# Nanobody design against a bacterial PaaI family thioesterase

The target, a PaaI family thioesterase: MSARVPVEFRGQPEPFFALLGFDIDEVQPDFCRMRLPFRPALRTGGEMVHGGAIASLIDSAGVVAVWSNVPPEITRGATASMTVHYLAAAEGVDLVAEARIVRRGRSVVFVDVTVSSPDGEPVAKGTLVYKLSGGSSRQG

The starting nanobody, numbered sequentially along its chain: QVQLQESGGGLVQPGGSLRLSCAASGSIGLIIYMGWYRQPPGKQREWVATINLVDRPYYADSVKGRFAISRDNAKNTVYLQMNDLKPEDTAVYYCNAMQPQRESWGQGTQVTVSS

Structure prediction before any mutation:
Amino acid sequence: MSARVPVEFRGQPEPFFALLGFDIDEVQPDFCRMRLPFRPALRTGGEMVHGGAIASLIDSAGVVAVWSNVPPEITRGATASMTVHYLAAAEGVDLVAEARIVRRGRSVVFVDVTVSSPDGEPVAKGTLVYKLSGGSSRQG
Amino acid sequence: QVQLQESGGGLVQPGGSLRLSCAASGSIGLIIYMGWYRQPPGKQREWVATINLVDRPYYADSVKGRFAISRDNAKNTVYLQMNDLKPEDTAVYYCNAMQPQRESWGQGTQVTVSS
Repeated sequence: MSARVPVEFRGQPEPFFALLGFDIDEVQPDFCRMRLPFRPALRTGGEMVHGGAIASLIDSAGVVAVWSNVPPEITRGATASMTVHYLAAAEGVDLVAEARIVRRGRSVVFVDVTVSSPDGEPVAKGTLVYKLSGGSSRQG
Repeated sequence: QVQLQESGGGLVQPGGSLRLSCAASGSIGLIIYMGWYRQPPGKQREWVATINLVDRPYYADSVKGRFAISRDNAKNTVYLQMNDLKPEDTAVYYCNAMQPQRESWGQGTQVTVSS
């Protein structure tokens, strides 16, 4: 049975997660499934979900997957680069991202993310290169 | 901004047990781990235990086998079960939470282990 990481304390979530409305469905070591429920505020000028919202979903799901399997001495990280390929239009639909670690190096982590509609149709894909740093207390 | 509230500290005899709680509230976004540090009298704050967002625990060598960290996902609350307590476990215990680029701390709860 898959572990869930609920976002159950919804009083005042981080502003960006609240703005986009991200929900974390599942987190496992080196894996994250994240949803973006559709809202009209996420549209372009038409009915399509904005490409920036999709890119934000990819980045966020990737970050959660990265941090799902990091020892406690690693305290900092940032996305170094991200590539997004938009595969199909998403008109008024919820989106599901699945982020998986391709390779976890000591200081650099490579992540693949797929984005699909709830019925499994591909919408976008991305890759992230994520930089980790630890032991910053020694640099001090 | 995350606010952390510790509870469960107190006075206990050697060999006894205590359970600390740390409840997270406020603007709770992604918390990548929560954990416990302690500051013994006259010493620097030291790491005790951490639980990450998939409930994988980590422990300092000095507490392995005696302390257990756990999480109640529904309440955003982390617990530290402290068994077989020793006088050297006497300290102020601090909860912390790590978010991307941000670390939050509680005010601390006193644990005193004495005869």

All structures and all effects of sequence changes described here are computed predictions, not measurements.

## The binder's CDR1 and CDR2

The first mutant changes the binder's Gly26 to Phe in CDR1 and Leu53 to Tyr in CDR2. The starting design has no reliable placement on the target, so neither old residue has known partners. The mutant is predicted to bind more weakly. Its placement is also uncertain, and the start remains the working design.

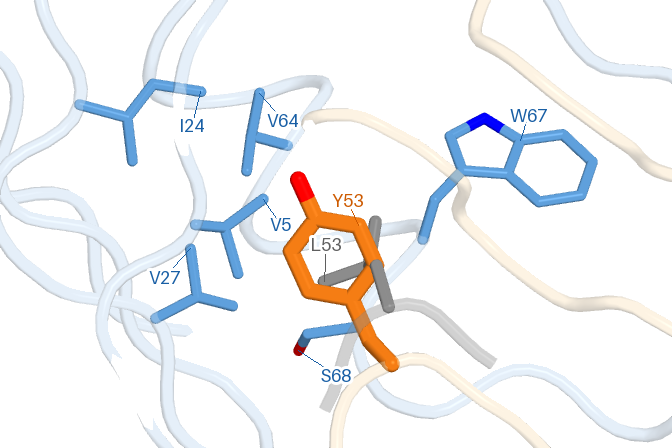
Binder Leu53 to Tyr near target Val27, Val64 and Trp67, with the old side chain gray, the new one orange and target residues blue. Here and below, any dashes link polar atoms that lie close in one sampled model; the discussion ignores those that don't recur across predictions.

Next come Leu30 to Ile in CDR1 and Leu53 to Asn. The modelled interaction gets weaker. One substitution moves a branch point and the other makes a hydrophobic site polar, but without a dependable pose neither can be blamed.

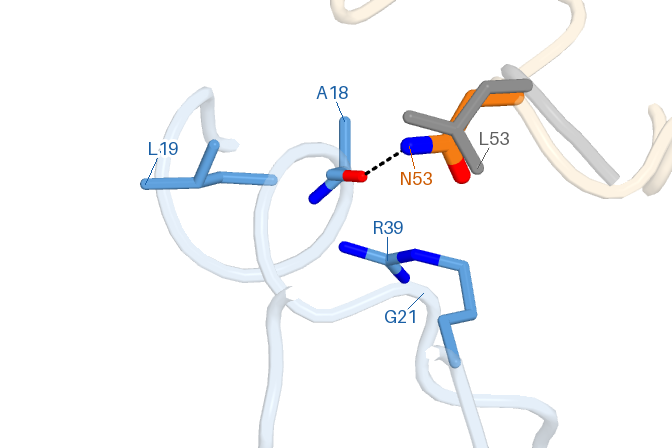
Leu53 to Asn near target Ala18, Leu19 and Arg39, with the old binder overlaid on the new pose.

Ser27 to Arg and Leu30 to Gln in CDR1 are combined with Val54 to Gly in CDR2. This mutant ranks worse. It gives up two hydrophobic side chains and adds a charge, with no trustworthy contacts to show which matters.

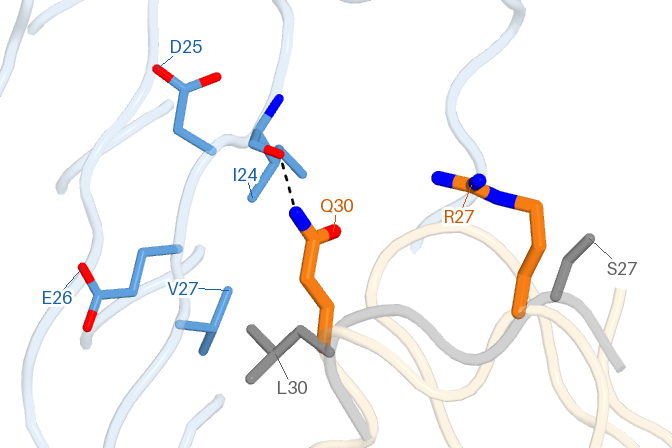
Leu30 to Gln and Ser27 to Arg near target Ile24 through Val27, with the old binder overlaid on the new pose.

Leu53 to Trp, together with Gln101 to Ser in CDR3, is predicted to destabilize the complex. The pose stays unresolved. Both aromatics tried at 53 have fared poorly, though neither was tested alone.

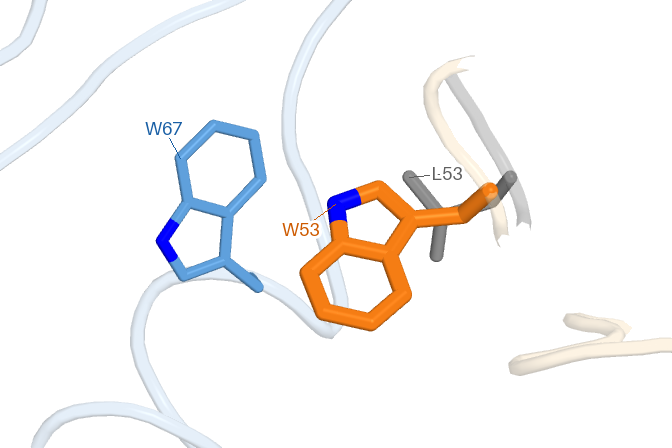
Leu53 to Trp near target Trp67, with the old binder overlaid on the new pose.

Two CDR2 substitutions, Leu53 to Ile and Arg56 to Lys, leave the ranking about the same. They preserve hydrophobicity and positive charge respectively, which may be why. The binder still has no settled position, and neither is kept.

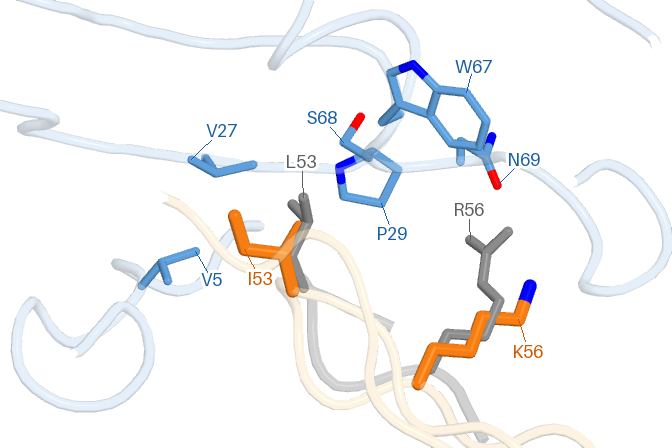
Leu53 to Ile and Arg56 to Lys near target Val27, Trp67, Ser68 and Asn69.

Arg56 to Tyr, on its own, is predicted to bind more weakly. Position 56 may prefer a flexible, positively charged side chain to a ring, though the pose is too doubtful to identify a partner.

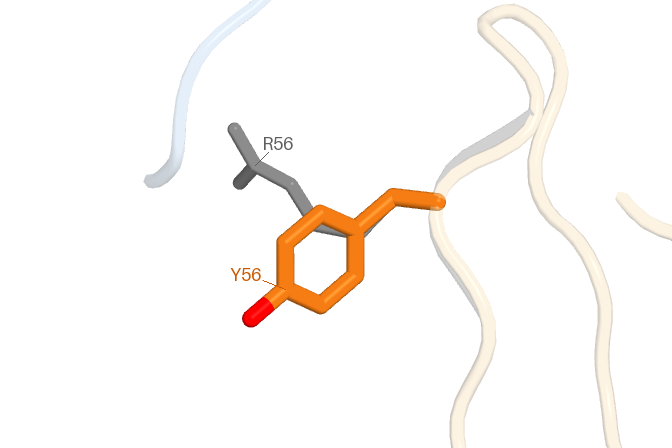
Arg56 to Tyr, with the old binder overlaid on the new pose and no target residue near enough to draw.

Another mutant carries Leu30 to Lys, Arg56 to Lys and, also in CDR2, Tyr58 to Ile. It ranks worse and remains unplaced. Lys56 appeared earlier in a neutral pair, so suspicion leans toward the other two substitutions.

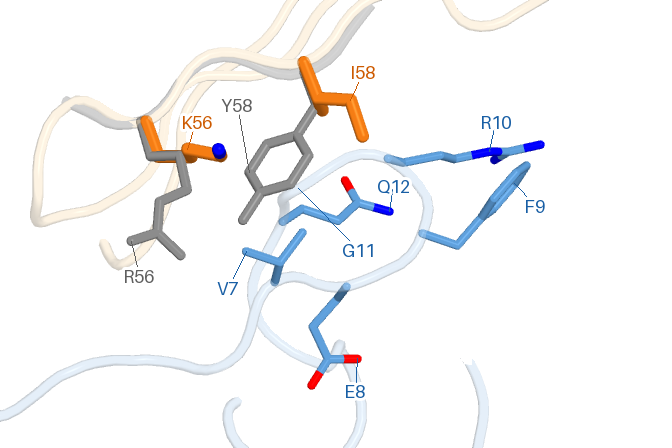
Tyr58 to Ile and Arg56 to Lys near target Val7 through Gln12, with the old binder overlaid on the new pose.

With Gly26 to Pro and Ser27 to Gly in CDR1, plus Asn52 to Gln in CDR2, the modelled interaction gets weaker. Proline and glycine alter the shapes a loop can adopt, but no reliable contacts are available to explain the result.

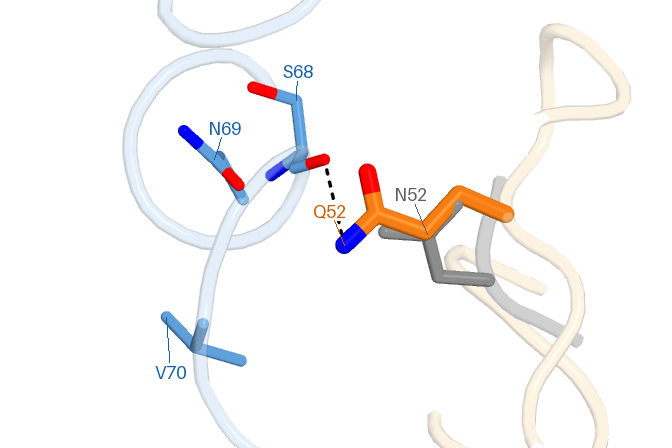
Asn52 to Gln near target Ser68, Asn69 and Val70.

Leu30 to Pro alone is predicted to destabilize the complex, again without a clear pose. Proline shortens the side chain, restricts the backbone and removes its NH. Every mutant replacing Leu30 so far has lost ground, suggesting that leucine's particular shape is useful.

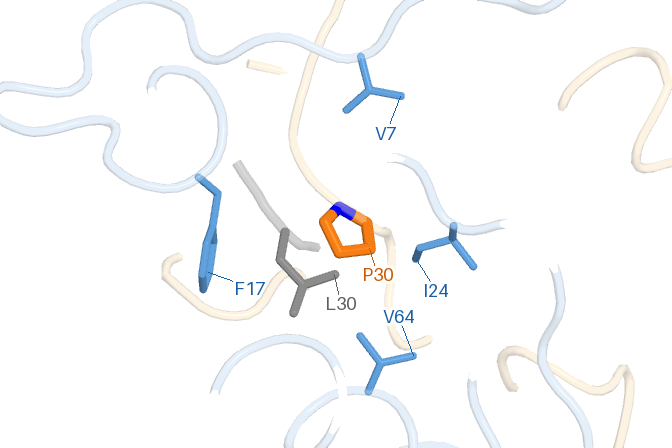
Leu30 to Pro near target Val7, Phe17, Ile24 and Val64.

## CDR1 and CDR3

Ile32 to Phe in CDR1 is paired with Gln101 to Asn in CDR3, neither old residue having an established contact. The mutant is predicted to bind more tightly and becomes the working design. The binder now has a credible pose: its Phe32 lies against the target's helical Trp67, and its Asn101 hydrogen-bonds to the backbone of target Gly77 in a strand. A ring offers tryptophan a broad, flat surface, and a short amide suits an exposed backbone group. The two may anchor the binder together, but their shares cannot be separated.

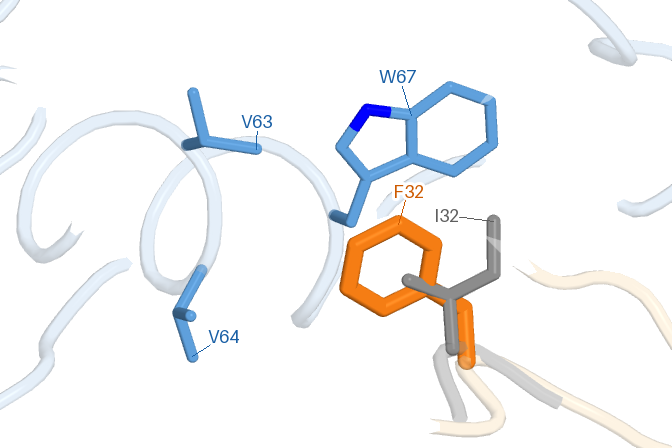
Ile32 to Phe near target Val63, Val64 and Trp67.

## Around the target's N-terminal segment

The next mutant combines Gly29 to Phe in CDR1, Leu53 to Ile in CDR2 and Gln99 to Lys in CDR3. Beforehand, Gly29 shares a backbone hydrogen bond with target Gln12, Leu53 rests on target Val5 and Val27, and Gln99 only grazes target Glu14. The modelled interaction gets far stronger, and all three substitutions are carried forward.

The pose shifts. Binder Phe29 nestles among target Phe9, Gln12, Pro13, Glu14 and Phe17, Ile53 meets target Pro6 and Phe9, and Lys99 forms a salt bridge with Glu14. Binder Leu30 leaves Glu14 for Phe9 and gains a backbone hydrogen bond with target Glu8, while Phe32 reaches target Val64. Binder Met34 loses target Phe9, and binder Glu103 loses its salt bridge to target Arg138. Burying a ring in a largely hydrophobic patch and pairing opposite charges plausibly outweigh these losses, although no single substitution can take the credit.

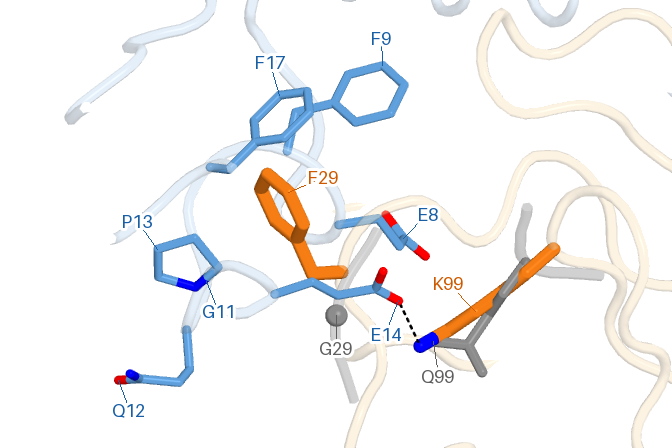
Gly29 to Phe and Gln99 to Lys near target Phe9, Gln12, Pro13, Glu14 and Phe17.

Ile28 to Leu alters a CDR1 residue in only light contact with target Val7 and Glu8. The mutant ranks worse and is dropped. Leu28 brushes target Phe9 and Gln12 instead, and the backbone hydrogen bond between binder Leu30 and target Glu8 disappears. Isoleucine's branch next to the backbone may help hold the loop in register.

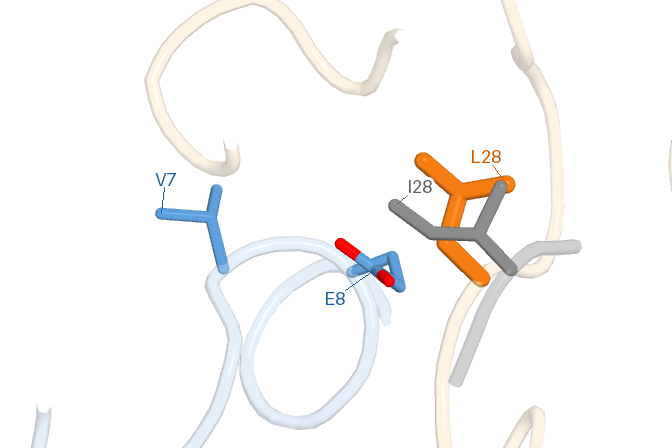
Ile28 to Leu near target Val7 and Glu8.

Leu30 to Asn is tried with Asn52 to Tyr. Leu30 has the backbone bond to target Glu8 and leans on target Phe9 and Phe17, whereas Asn52 scarcely reaches target Ser68 and Asn69. This mutant is predicted to bind far more weakly, and it can no longer be placed reliably. A small polar amide is a poor partner for two phenylalanines, in keeping with the earlier Leu30 replacements. The bulk of Tyr52 may also contribute.

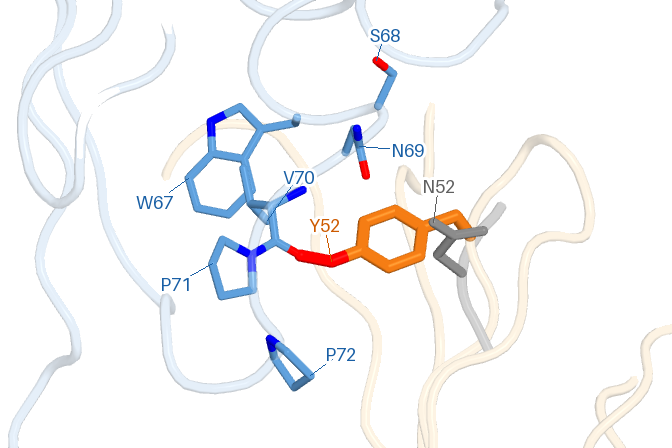
Asn52 to Tyr near target Trp67 through Pro72.

## Along target residues 67 to 77

Arg56 to Lys now appears alone, replacing a binder side chain that hydrogen-bonds to target Asn69. Predicted binding is essentially unchanged, and the working design keeps arginine. Lys56 makes only marginal contact with Asn69, suggesting that the bond is dispensable. CDR1 also rearranges: Phe29 and Leu30 lose target Phe9, and Leu30 loses its bond to Glu8. Binder Ala24 and Ile28 pick up Phe9, and Ile28 also meets target Arg10, which may compensate.

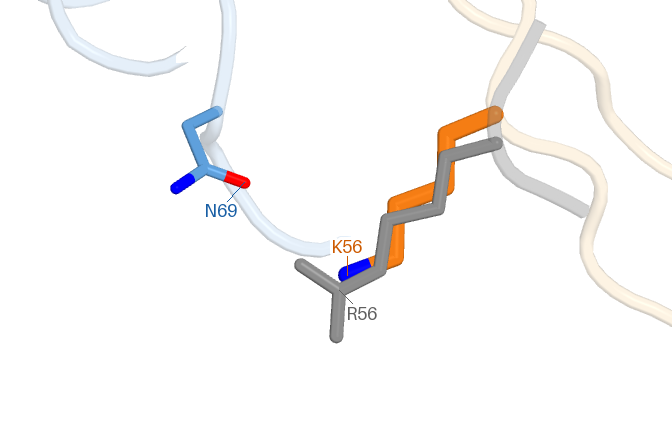
Arg56 to Lys beside target Asn69.

Met98 to Val shortens a CDR3 side chain that touches target Trp67 and Thr75. The substitution is predicted to stabilize the complex and joins the working design. Val98 keeps only the Thr75 contact, so added contacts do not explain the gain. A compact, branched residue may steady the base of the loop better than flexible methionine.

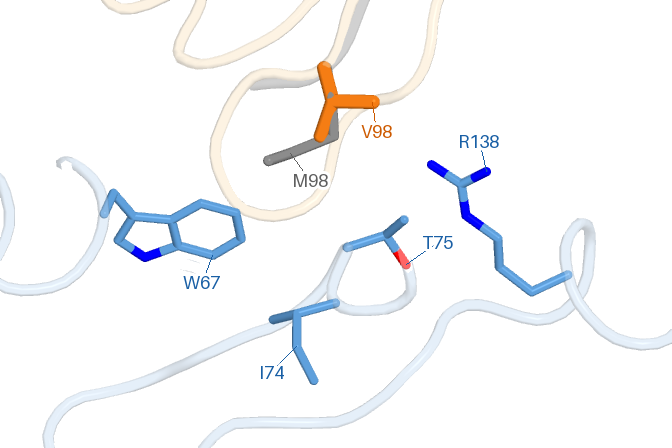
Met98 to Val near target Trp67, Ile74, Thr75 and Arg138.

Tyr33 to Gly in CDR1 is combined with Arg102 to Glu in CDR3. Tyr33 sits against target Val70 and Pro72 and hydrogen-bonds to Arg138 and to the backbone of Pro72 and Ile74, while Arg102 just skims target Thr75. The mutant ranks far worse and is discarded. Neither new residue holds a steady contact, and binder Ile53 trades target Glu8 for Ser68. Losing tyrosine's ring and hydroxyl is the likelier cause, but the charge reversal is not tested separately.

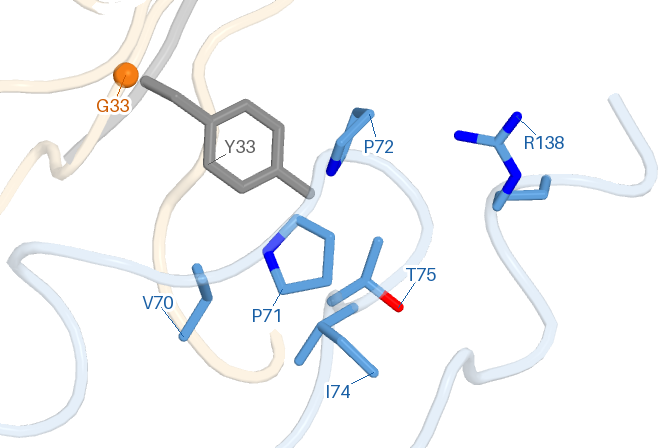
Tyr33 to Gly near target Val70, Pro72, Ile74 and Arg138.

## The complete interface

The best design overall carries Gly29 to Phe, Ile32 to Phe, Leu53 to Ile, Met98 to Val, Gln99 to Lys and Gln101 to Asn. It ranks far better than the start, and its interface is predicted with confidence.

Its sequence: QVQLQESGGGLVQPGGSLRLSCAASGSIFLIFYMGWYRQPPGKQREWVATINIVDRPYYADSVKGRFAISRDNAKNTVYLQMNDLKPEDTAVYYCNAVKPNRESWGQGTQVTVSS

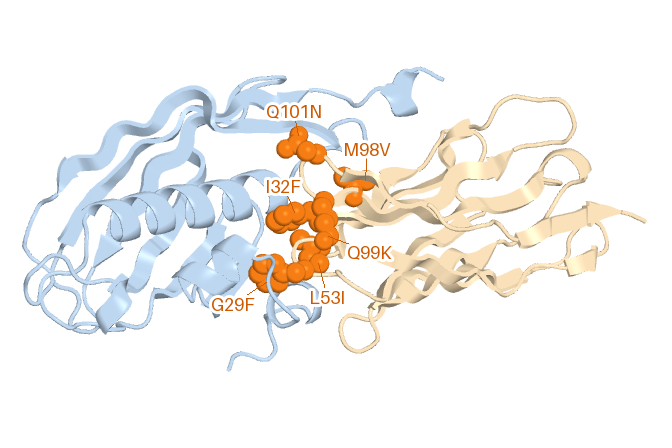
The whole final complex, with the target pale blue, the binder pale orange and side chains that differ from the start as orange spheres.

## What the target wants from a binder

The predictions favor a hydrophobic CDR1 spanning two patches. Binder Phe29 and Leu30 cover target Phe9 and Phe17, while Phe32 links Phe9 to Val64, Trp67 and Ser68. Ile28 appears to support the loop's shape, and aliphatic Ile53 and Val54 extend the contact to target Pro6 and to Val27 through Pro29, respectively.

At binder position 33, they favor tyrosine, which both covers and hydrogen-bonds to the target loop around Pro72. Binder Trp47, Thr50 and Tyr58 also meet that proline, and framework Tyr37 bonds to target Arg138, though these are not individually tested.

Around these patches, the models favor positive binder side chains facing target acids, with Lys99 at Glu14 and framework Arg71 at Glu8. Compact Val98 suits target Thr75, and Asn101 supplies hydrogen bonds to the backbone of Thr75 and Gly77. Position 56 accepts arginine or lysine.

Substitutions made alone argue against leucine at 28, proline at 30 and tyrosine at 56. With less certainty, the combined mutants advise against other replacements of Leu30, aromatics at 52 or 53, and stripping away Tyr33 while reversing the charge at 102.